# Reshaping a minibinder against adenosylcobinamide kinase

Target, adenosylcobinamide kinase from Halalkalibacterium halodurans: MHFVTGGAFHGKHQWVREHYKLQRRSDYVVHNGFAGAKVLPSSIEEGELVIVTGLHLYIRMLLGHEEPRTVLKHWLQDAISWEKGGKTVVLIGNEIGKGIVPVKREDREWRDLVGLCYQDIVRLAERVDLIWYGLNQQIK

Starting minibinder, 65 residues: NRELERILEEAEEIQEILKKIAEMVSESEELSPEETFDIYFILDDMNDAMTELKYIVYYIMALLQ

In silico complex, binder last:
Amino acid sequence: MHFVTGGAFHGKHQWVREHYKLQRRSDYVVHNGFAGAKVLPSSIEEGELVIVTGLHLYIRMLLGHEEPRTVLKHWLQDAISWEKGGKTVVLIGNEIGKGIVPVKREDREWRDLVGLCYQDIVRLAERVDLIWYGLNQQIK
Amino acid sequence: NRELERILEEAEEIQEILKKIAEMVSESEELSPEETFDIYFILDDMNDAMTELKYIVYYIMALLQ
């Protein structure tokens, strides 16, 4: 797995496009954590590259589950299984929290859960890039 | 404060619209993967901007109590 993170508007989208040359290929699919409950499809899709965007928004939806980190970990095992089958999985999520501690408890819980989930992802990912103002820093 | 409450409601309405657009994009068979990728990133960043707006408004409301 390749995990790409960084702040909103830091150029993650442009960096991923150029790194994977998305404008010169059509053999990939894109999923968004805001658009649905499943971050990965339940079955193998056509294409060699699977891109998941909005991971932090999917994690927000997990706040309603009893064991949200366990739900995410099972999902990550599915992604690993797909990669053993020859696909490449790219996970993209924004860093959240900009110095103001959220007043609402649910928003603090979301911030904390994203941090814990990103630790779980980083442990399993083969590559991690932090995007800062369009520049990547490969940290794993 | 009534104006701050209205701003929160408007931000939430925008986030619901962004979610509906994302759902429509996910169900489309006419959009290319590249077009889908581009639209999702715009929607994600717009949603995050609305979330930050809501955080600022809640913070102001707490200070004014």

The binder's second helix ran from a largely hydrophobic patch of the target (V16, L22, V30, I51), across a polar center (N32, H56, N94), to a loop bearing P102, V103 and K104. Its first helix met the target loop at F34 and A35. All structures, and every judgment of stronger, weaker or unchanged binding, were computed rather than measured. Each variant was built from the best design so far, called the parent sequence.

## 1. E34→W and F37→M

The binder bearing E34→W and F37→M underperformed the parent sequence in predicted binding and was dropped. Binder F37 had nestled into the hydrophobic patch, while E34 touched target Q23. The variant could not be placed reliably, so no new contacts explain the loss.

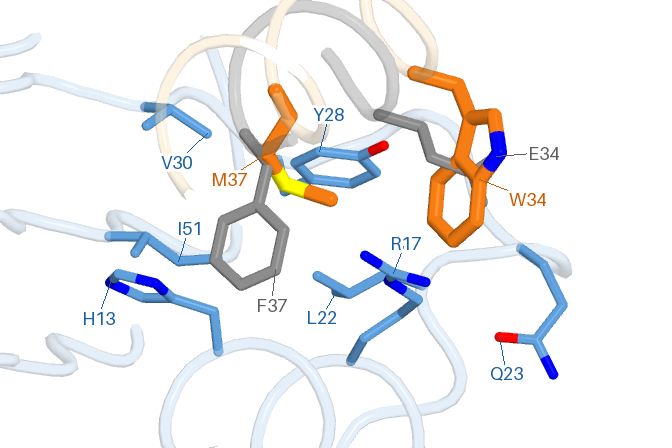
Binder F37→M and E34→W, old side chains gray and new ones orange, with target residues including L22, Q23 and V30 in blue. The close-ups each come from a single predicted structure, whose polar contacts are dashed; some don't hold up in repeat predictions, and the text doesn't count them.

## 2. Y40→F and D48→E

Y40→F with D48→E appeared to impair modelled binding, so neither was kept. Binder Y40 had rested against target V30, H31 and N32, and D48 had hydrogen-bonded to target H56 and N94. Removing a hydroxyl and lengthening an acid are modest changes, yet no trustworthy complex emerged, leaving the cause open.

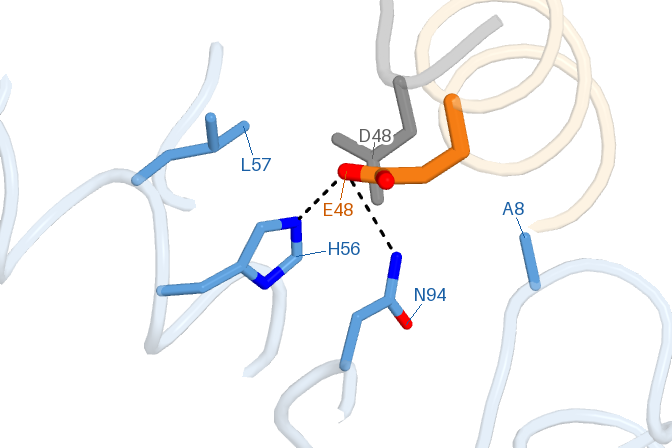
Binder D48→E with target A8, H56, L57 and N94.

## 3. F41→G and Y55→W

The F41→G, Y55→W variant was predicted to be the stronger binder and became the parent sequence. Binder W55 kept tyrosine's contacts with target P102 and D107, reached W110 and hydrogen-bonded to D107. Binder G41 exchanged ring contacts with target H13, T53 and I92 for a backbone hydrogen bond to H13. The broader indole, the reduced bulk at 41, or both may have helped.

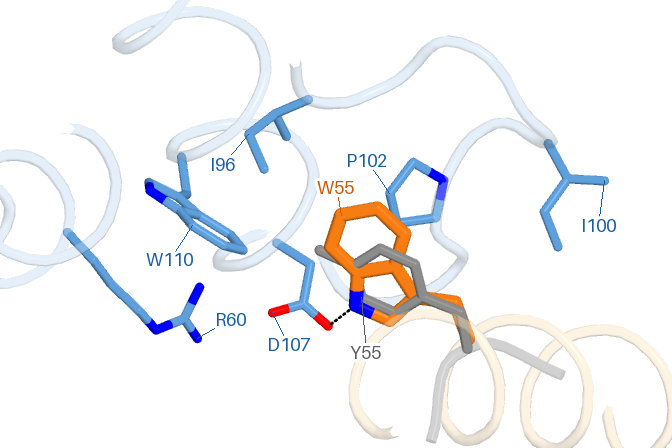
Binder Y55→W with target I100, P102, D107 and W110.

## 4. D38→N and D44→Q

The binder bearing D38→N and D44→Q outperformed the parent sequence in the predictions and replaced it. Binder D44 had only grazed the target, whereas Q44 hydrogen-bonded to target N32 and T53 and leaned on F34. Binder N38 gave up a salt bridge to target R17. The longer, neutral amide at 44 plausibly reached partners that aspartate missed, although its effect was not isolated.

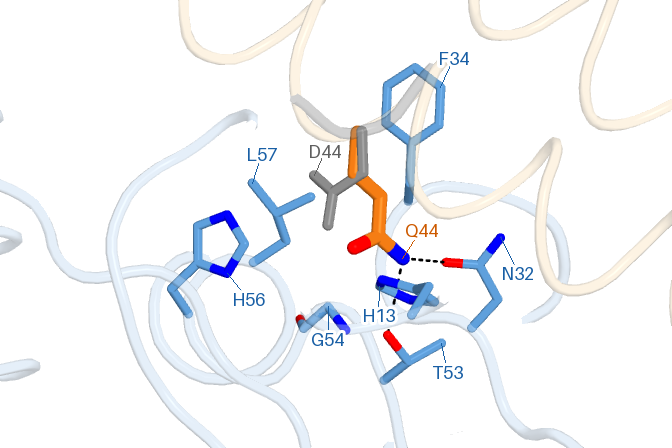
Binder D44→Q with target N32, F34 and T53.

## 5. L18→Y and Y58→L

L18→Y with Y58→L appeared to have no effect on computed binding, and the parent sequence stayed. Binder position 18 still touched target F34, while L58 retained target K104 and added V103. Both positions seemed to accept either aromatic or aliphatic surface.

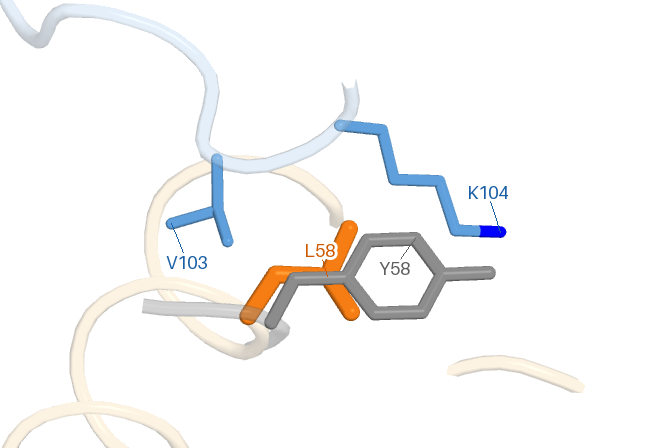
Binder Y58→L with target V103 and K104.

## 6. N47→V and I56→L

The N47→V, I56→L variant was the weaker predicted binder and was set aside. Binder positions 47 and 56 still met target F34 and I100, respectively, but binder L18 lost touch with F34. Valine branches near the backbone and suits helices relatively poorly, so it may have disturbed this region, though L56 could also be responsible.

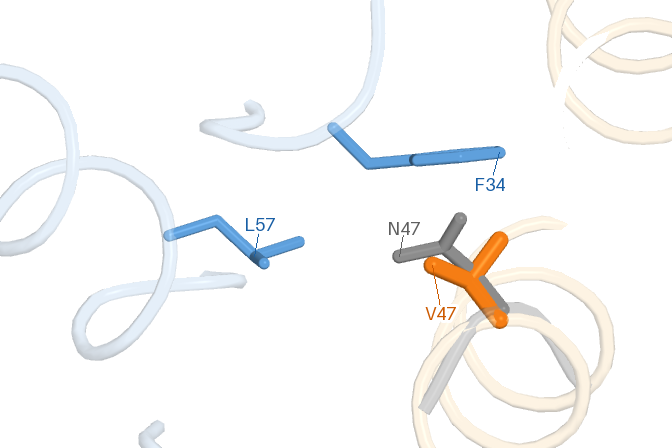
Binder N47→V with target F34 and L57.

## 7. K19→A and L43→V

The binder bearing K19→A and L43→V was predicted to perform like the parent sequence, which was retained. Both smaller side chains still reached target F34. Alanine also removed a positive charge near target K38, but relieving that possible repulsion brought no net gain in this pair.

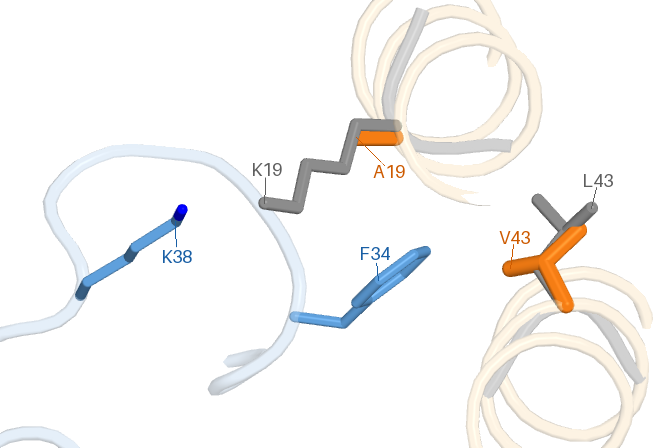
Binder K19→A and L43→V with target F34 and K38.

## 8. E34→D and Y58→E

E34→D with Y58→E appeared to improve predicted binding, and both were carried forward. Binder D34 preserved the salt bridge to target R17 and the backbone hydrogen bond to Y28 with a shorter side chain. Binder E58 gained a salt bridge to target K104, despite lying near the like-charged D107, and binder N38 acquired a hydrogen bond to target Q14. These contacts could not show which replacement mattered.

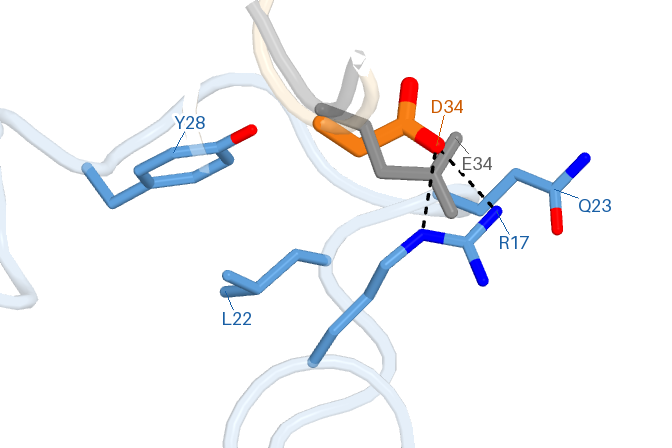
Binder E34→D with target R17, L22, Q23 and Y28.

## 9. N38→D and Q44→D

The N38→D, Q44→D variant was computed to bind more weakly and was discarded. Binder D38 recovered its salt bridge to target R17, and binder D45 gained one to target K12. However, D44 lost glutamine's hydrogen bonds to target N32 and T53. The added charge pairs apparently did not compensate, consistent with variant 4.

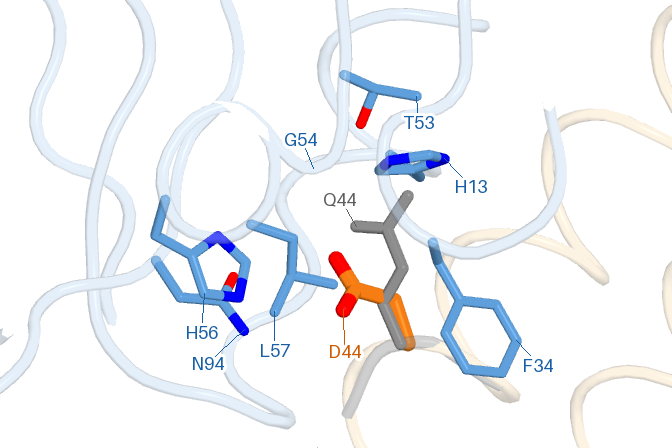
Binder Q44→D with target F34, T53, G54 and H56.

## 10. L18→K and D45→E

The binder bearing L18→K and D45→E fell far below the parent sequence in predicted binding and was dropped. Binder K18 still contacted target F34. Binder E45 kept target A8 and F9 but traded its hydrogen bond to N94 for a salt bridge to K12, and other contacts along the helix shifted. The longer acid may have fitted poorly, or a charge beside target F34 may have been costly.

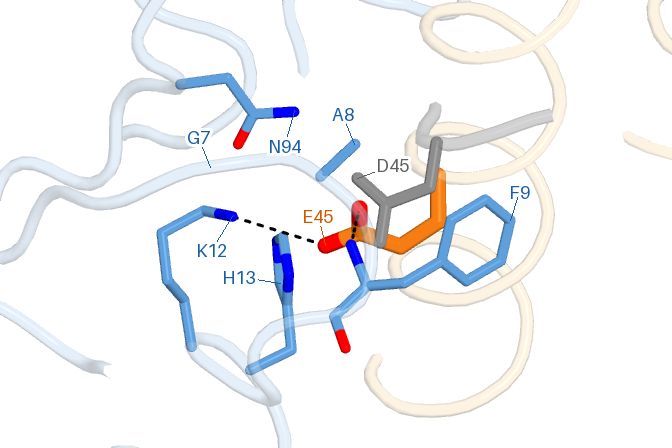
Binder D45→E with target A8, F9, K12 and N94.

## 11. E23→Y and Q44→W

E23→Y with Q44→W appeared to impair modelled binding severely, and neither was kept. Binder position 23 remained at the fringe. Binder W44 pressed against target residues including H13, L57 and I92 and hydrogen-bonded to H56, but lost the bonds to N32 and T53. A bulky ring probably suited this polar center badly, however much surface it touched.

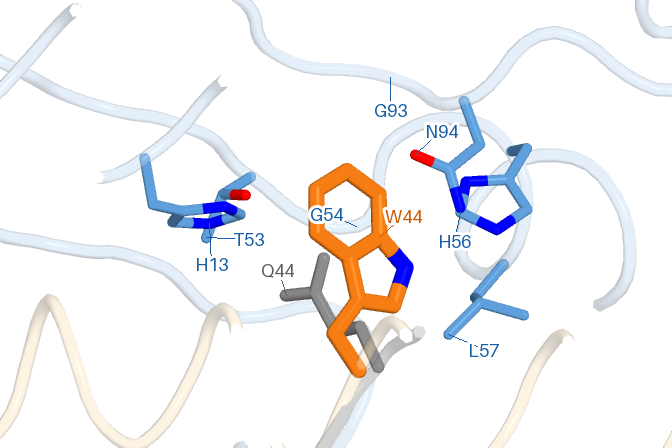
Binder Q44→W with target H13, T53, H56, L57 and N94.

## 12. A22→K and N38→R

The A22→K, N38→R variant was predicted to be neither stronger nor weaker, so the parent sequence stood. Binder K22 reached beyond target F34 to N32 and hydrogen-bonded to the A35 backbone. Binder R38 lost the bond to target Q14 and lay against R17. The effects may have been small or may have cancelled.

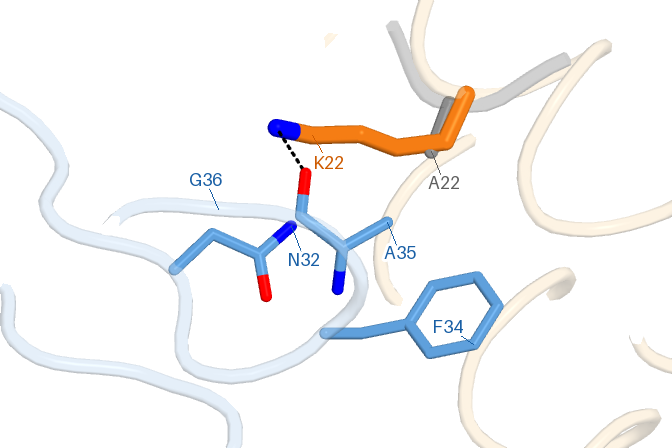
Binder A22→K with target N32, F34, A35 and G36.

## 13. T51→V and E58→D

The binder bearing T51→V and E58→D matched the parent sequence in computed binding and was not adopted. Binder V51 made fuller contact with target W110 than threonine had, without evident benefit. Binder D58 kept the salt bridge to target K104 and added V103, suggesting that either acid could reach this loop.

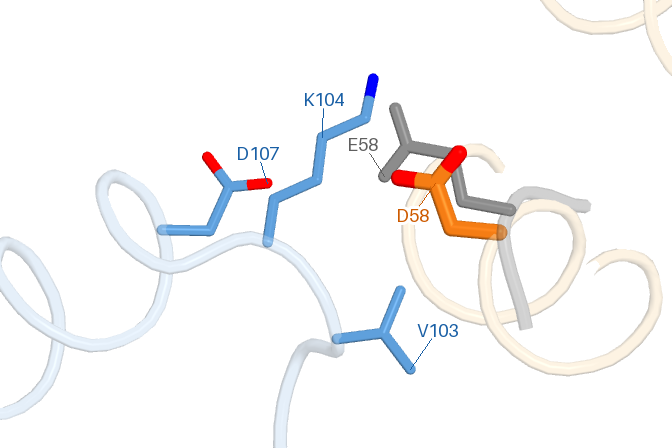
Binder E58→D with target V103, K104 and D107.

## 14. D34→S and E58→F

D34→S with E58→F appeared to leave predicted binding unchanged, and the parent sequence stayed. Binder S34 hydrogen-bonded to target R17 and kept the backbone bond to Y28, while binder F58 lay along target K104. Both salt bridges vanished, which cautions against crediting the gain in variant 8 simply to charge pairing.

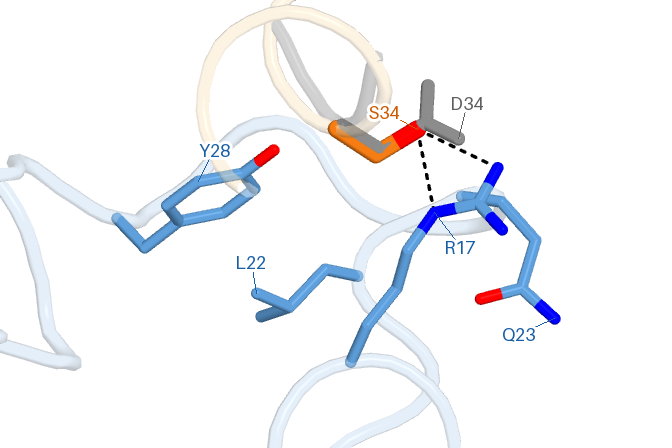
Binder D34→S with target R17, L22, Q23 and Y28.

## 15. A22→V and Y40→N

The A22→V, Y40→N variant was modelled as neither stronger nor weaker and was not carried forward. Binder V22 added target A35 to its F34 contact. Binder N40 lost target V30 and only skimmed N32, and binder Q44 lost its hydrogen bond to N32. The ring at 40 seemed dispensable, unless valine offset its loss.

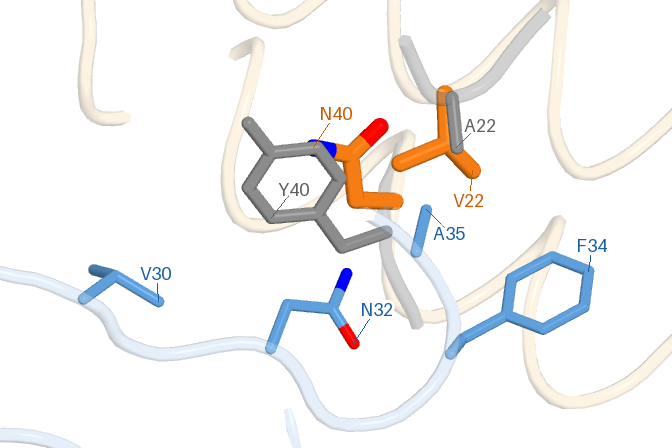
Binder A22→V and Y40→N with target V30, N32, F34 and A35.

## 16. A22→V and D34→V

The binder bearing A22→V and D34→V performed like the parent sequence in the predictions and did not replace it. Binder V22 again reached target A35. Binder V34 lost the salt bridge but still touched target R17, L22 and Q23 and kept the backbone bond to Y28. Compact size may matter more here than charge.

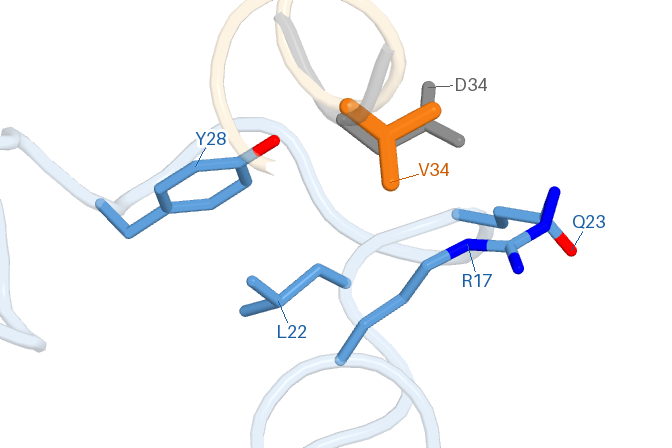
Binder D34→V with target R17, L22, Q23 and Y28.

## 17. K19→R and N47→I

K19→R with N47→I appeared to weaken computed binding, so both were dropped. Binder R19 left target F34 and sat near the positive target K38. Binder I47 still touched F34, but binder L18 again lost it. Charge repulsion could explain the decline, as could branching at 47, echoing variant 6.

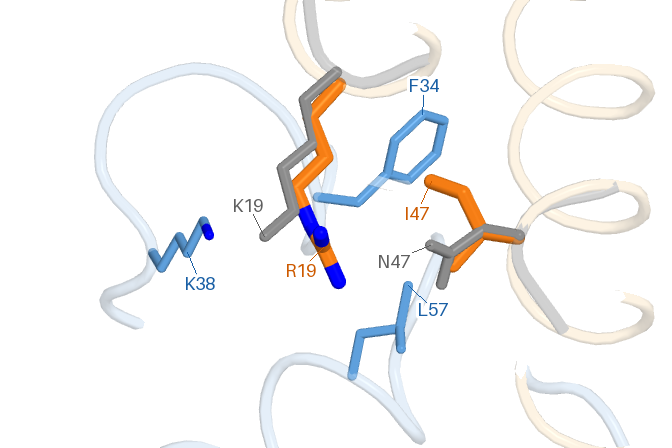
Binder K19→R and N47→I with target F34, K38 and L57.

## What this target wants from a binder

Variant 8 was the best design overall, carrying E34→D, D38→N, F41→G, D44→Q, Y55→W and Y58→E. Its predicted binding was far better than that of the start, and its interface was modelled with confidence.

Final sequence: NRELERILEEAEEIQEILKKIAEMVSESEELSPDETFNIYGILQDMNDAMTELKWIVEYIMALLQ

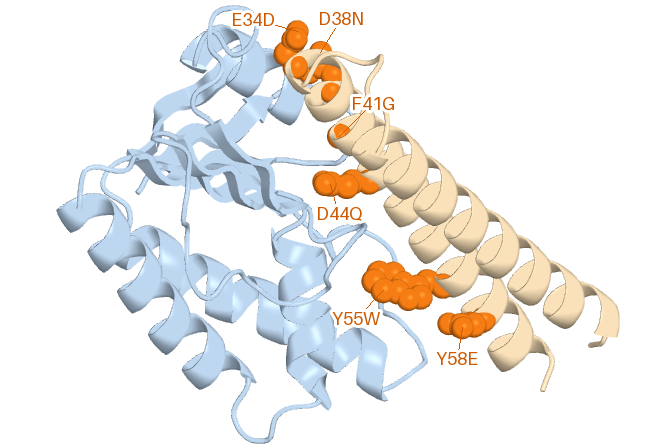
The final complex, with the target pale blue, the binder pale orange and side chains that differ from the start as orange spheres.

Because replacements came in pairs, preferences at single positions remain inferences. The predictions favored aromatic residues toward both ends of the binder's second helix: F37 in the hydrophobic patch, and W55 against target I100, P102, D107 and W110. Between them, they favored glycine at 41 and well-sized polar groups: binder N38 for target Q14, Q44 for target N32 and T53, D45 for target N94, and D48 for target H56 and N94.

Binder L18, K19, A22, L43 and N47 surrounded target F34. Positions 22 and 58 tolerated varied chemistry, and 34 accepted compact residues with or without charge.

The predictions argued against tryptophan at 44, paired aspartates at 38 and 44, longer acids at 45 or 48, and valine or isoleucine at 47. Lysine at 18, arginine at 19 and the W34/M37 pair also warrant caution. Overall, they favored side chains that fitted the polar center over extra bulk or additional salt bridges.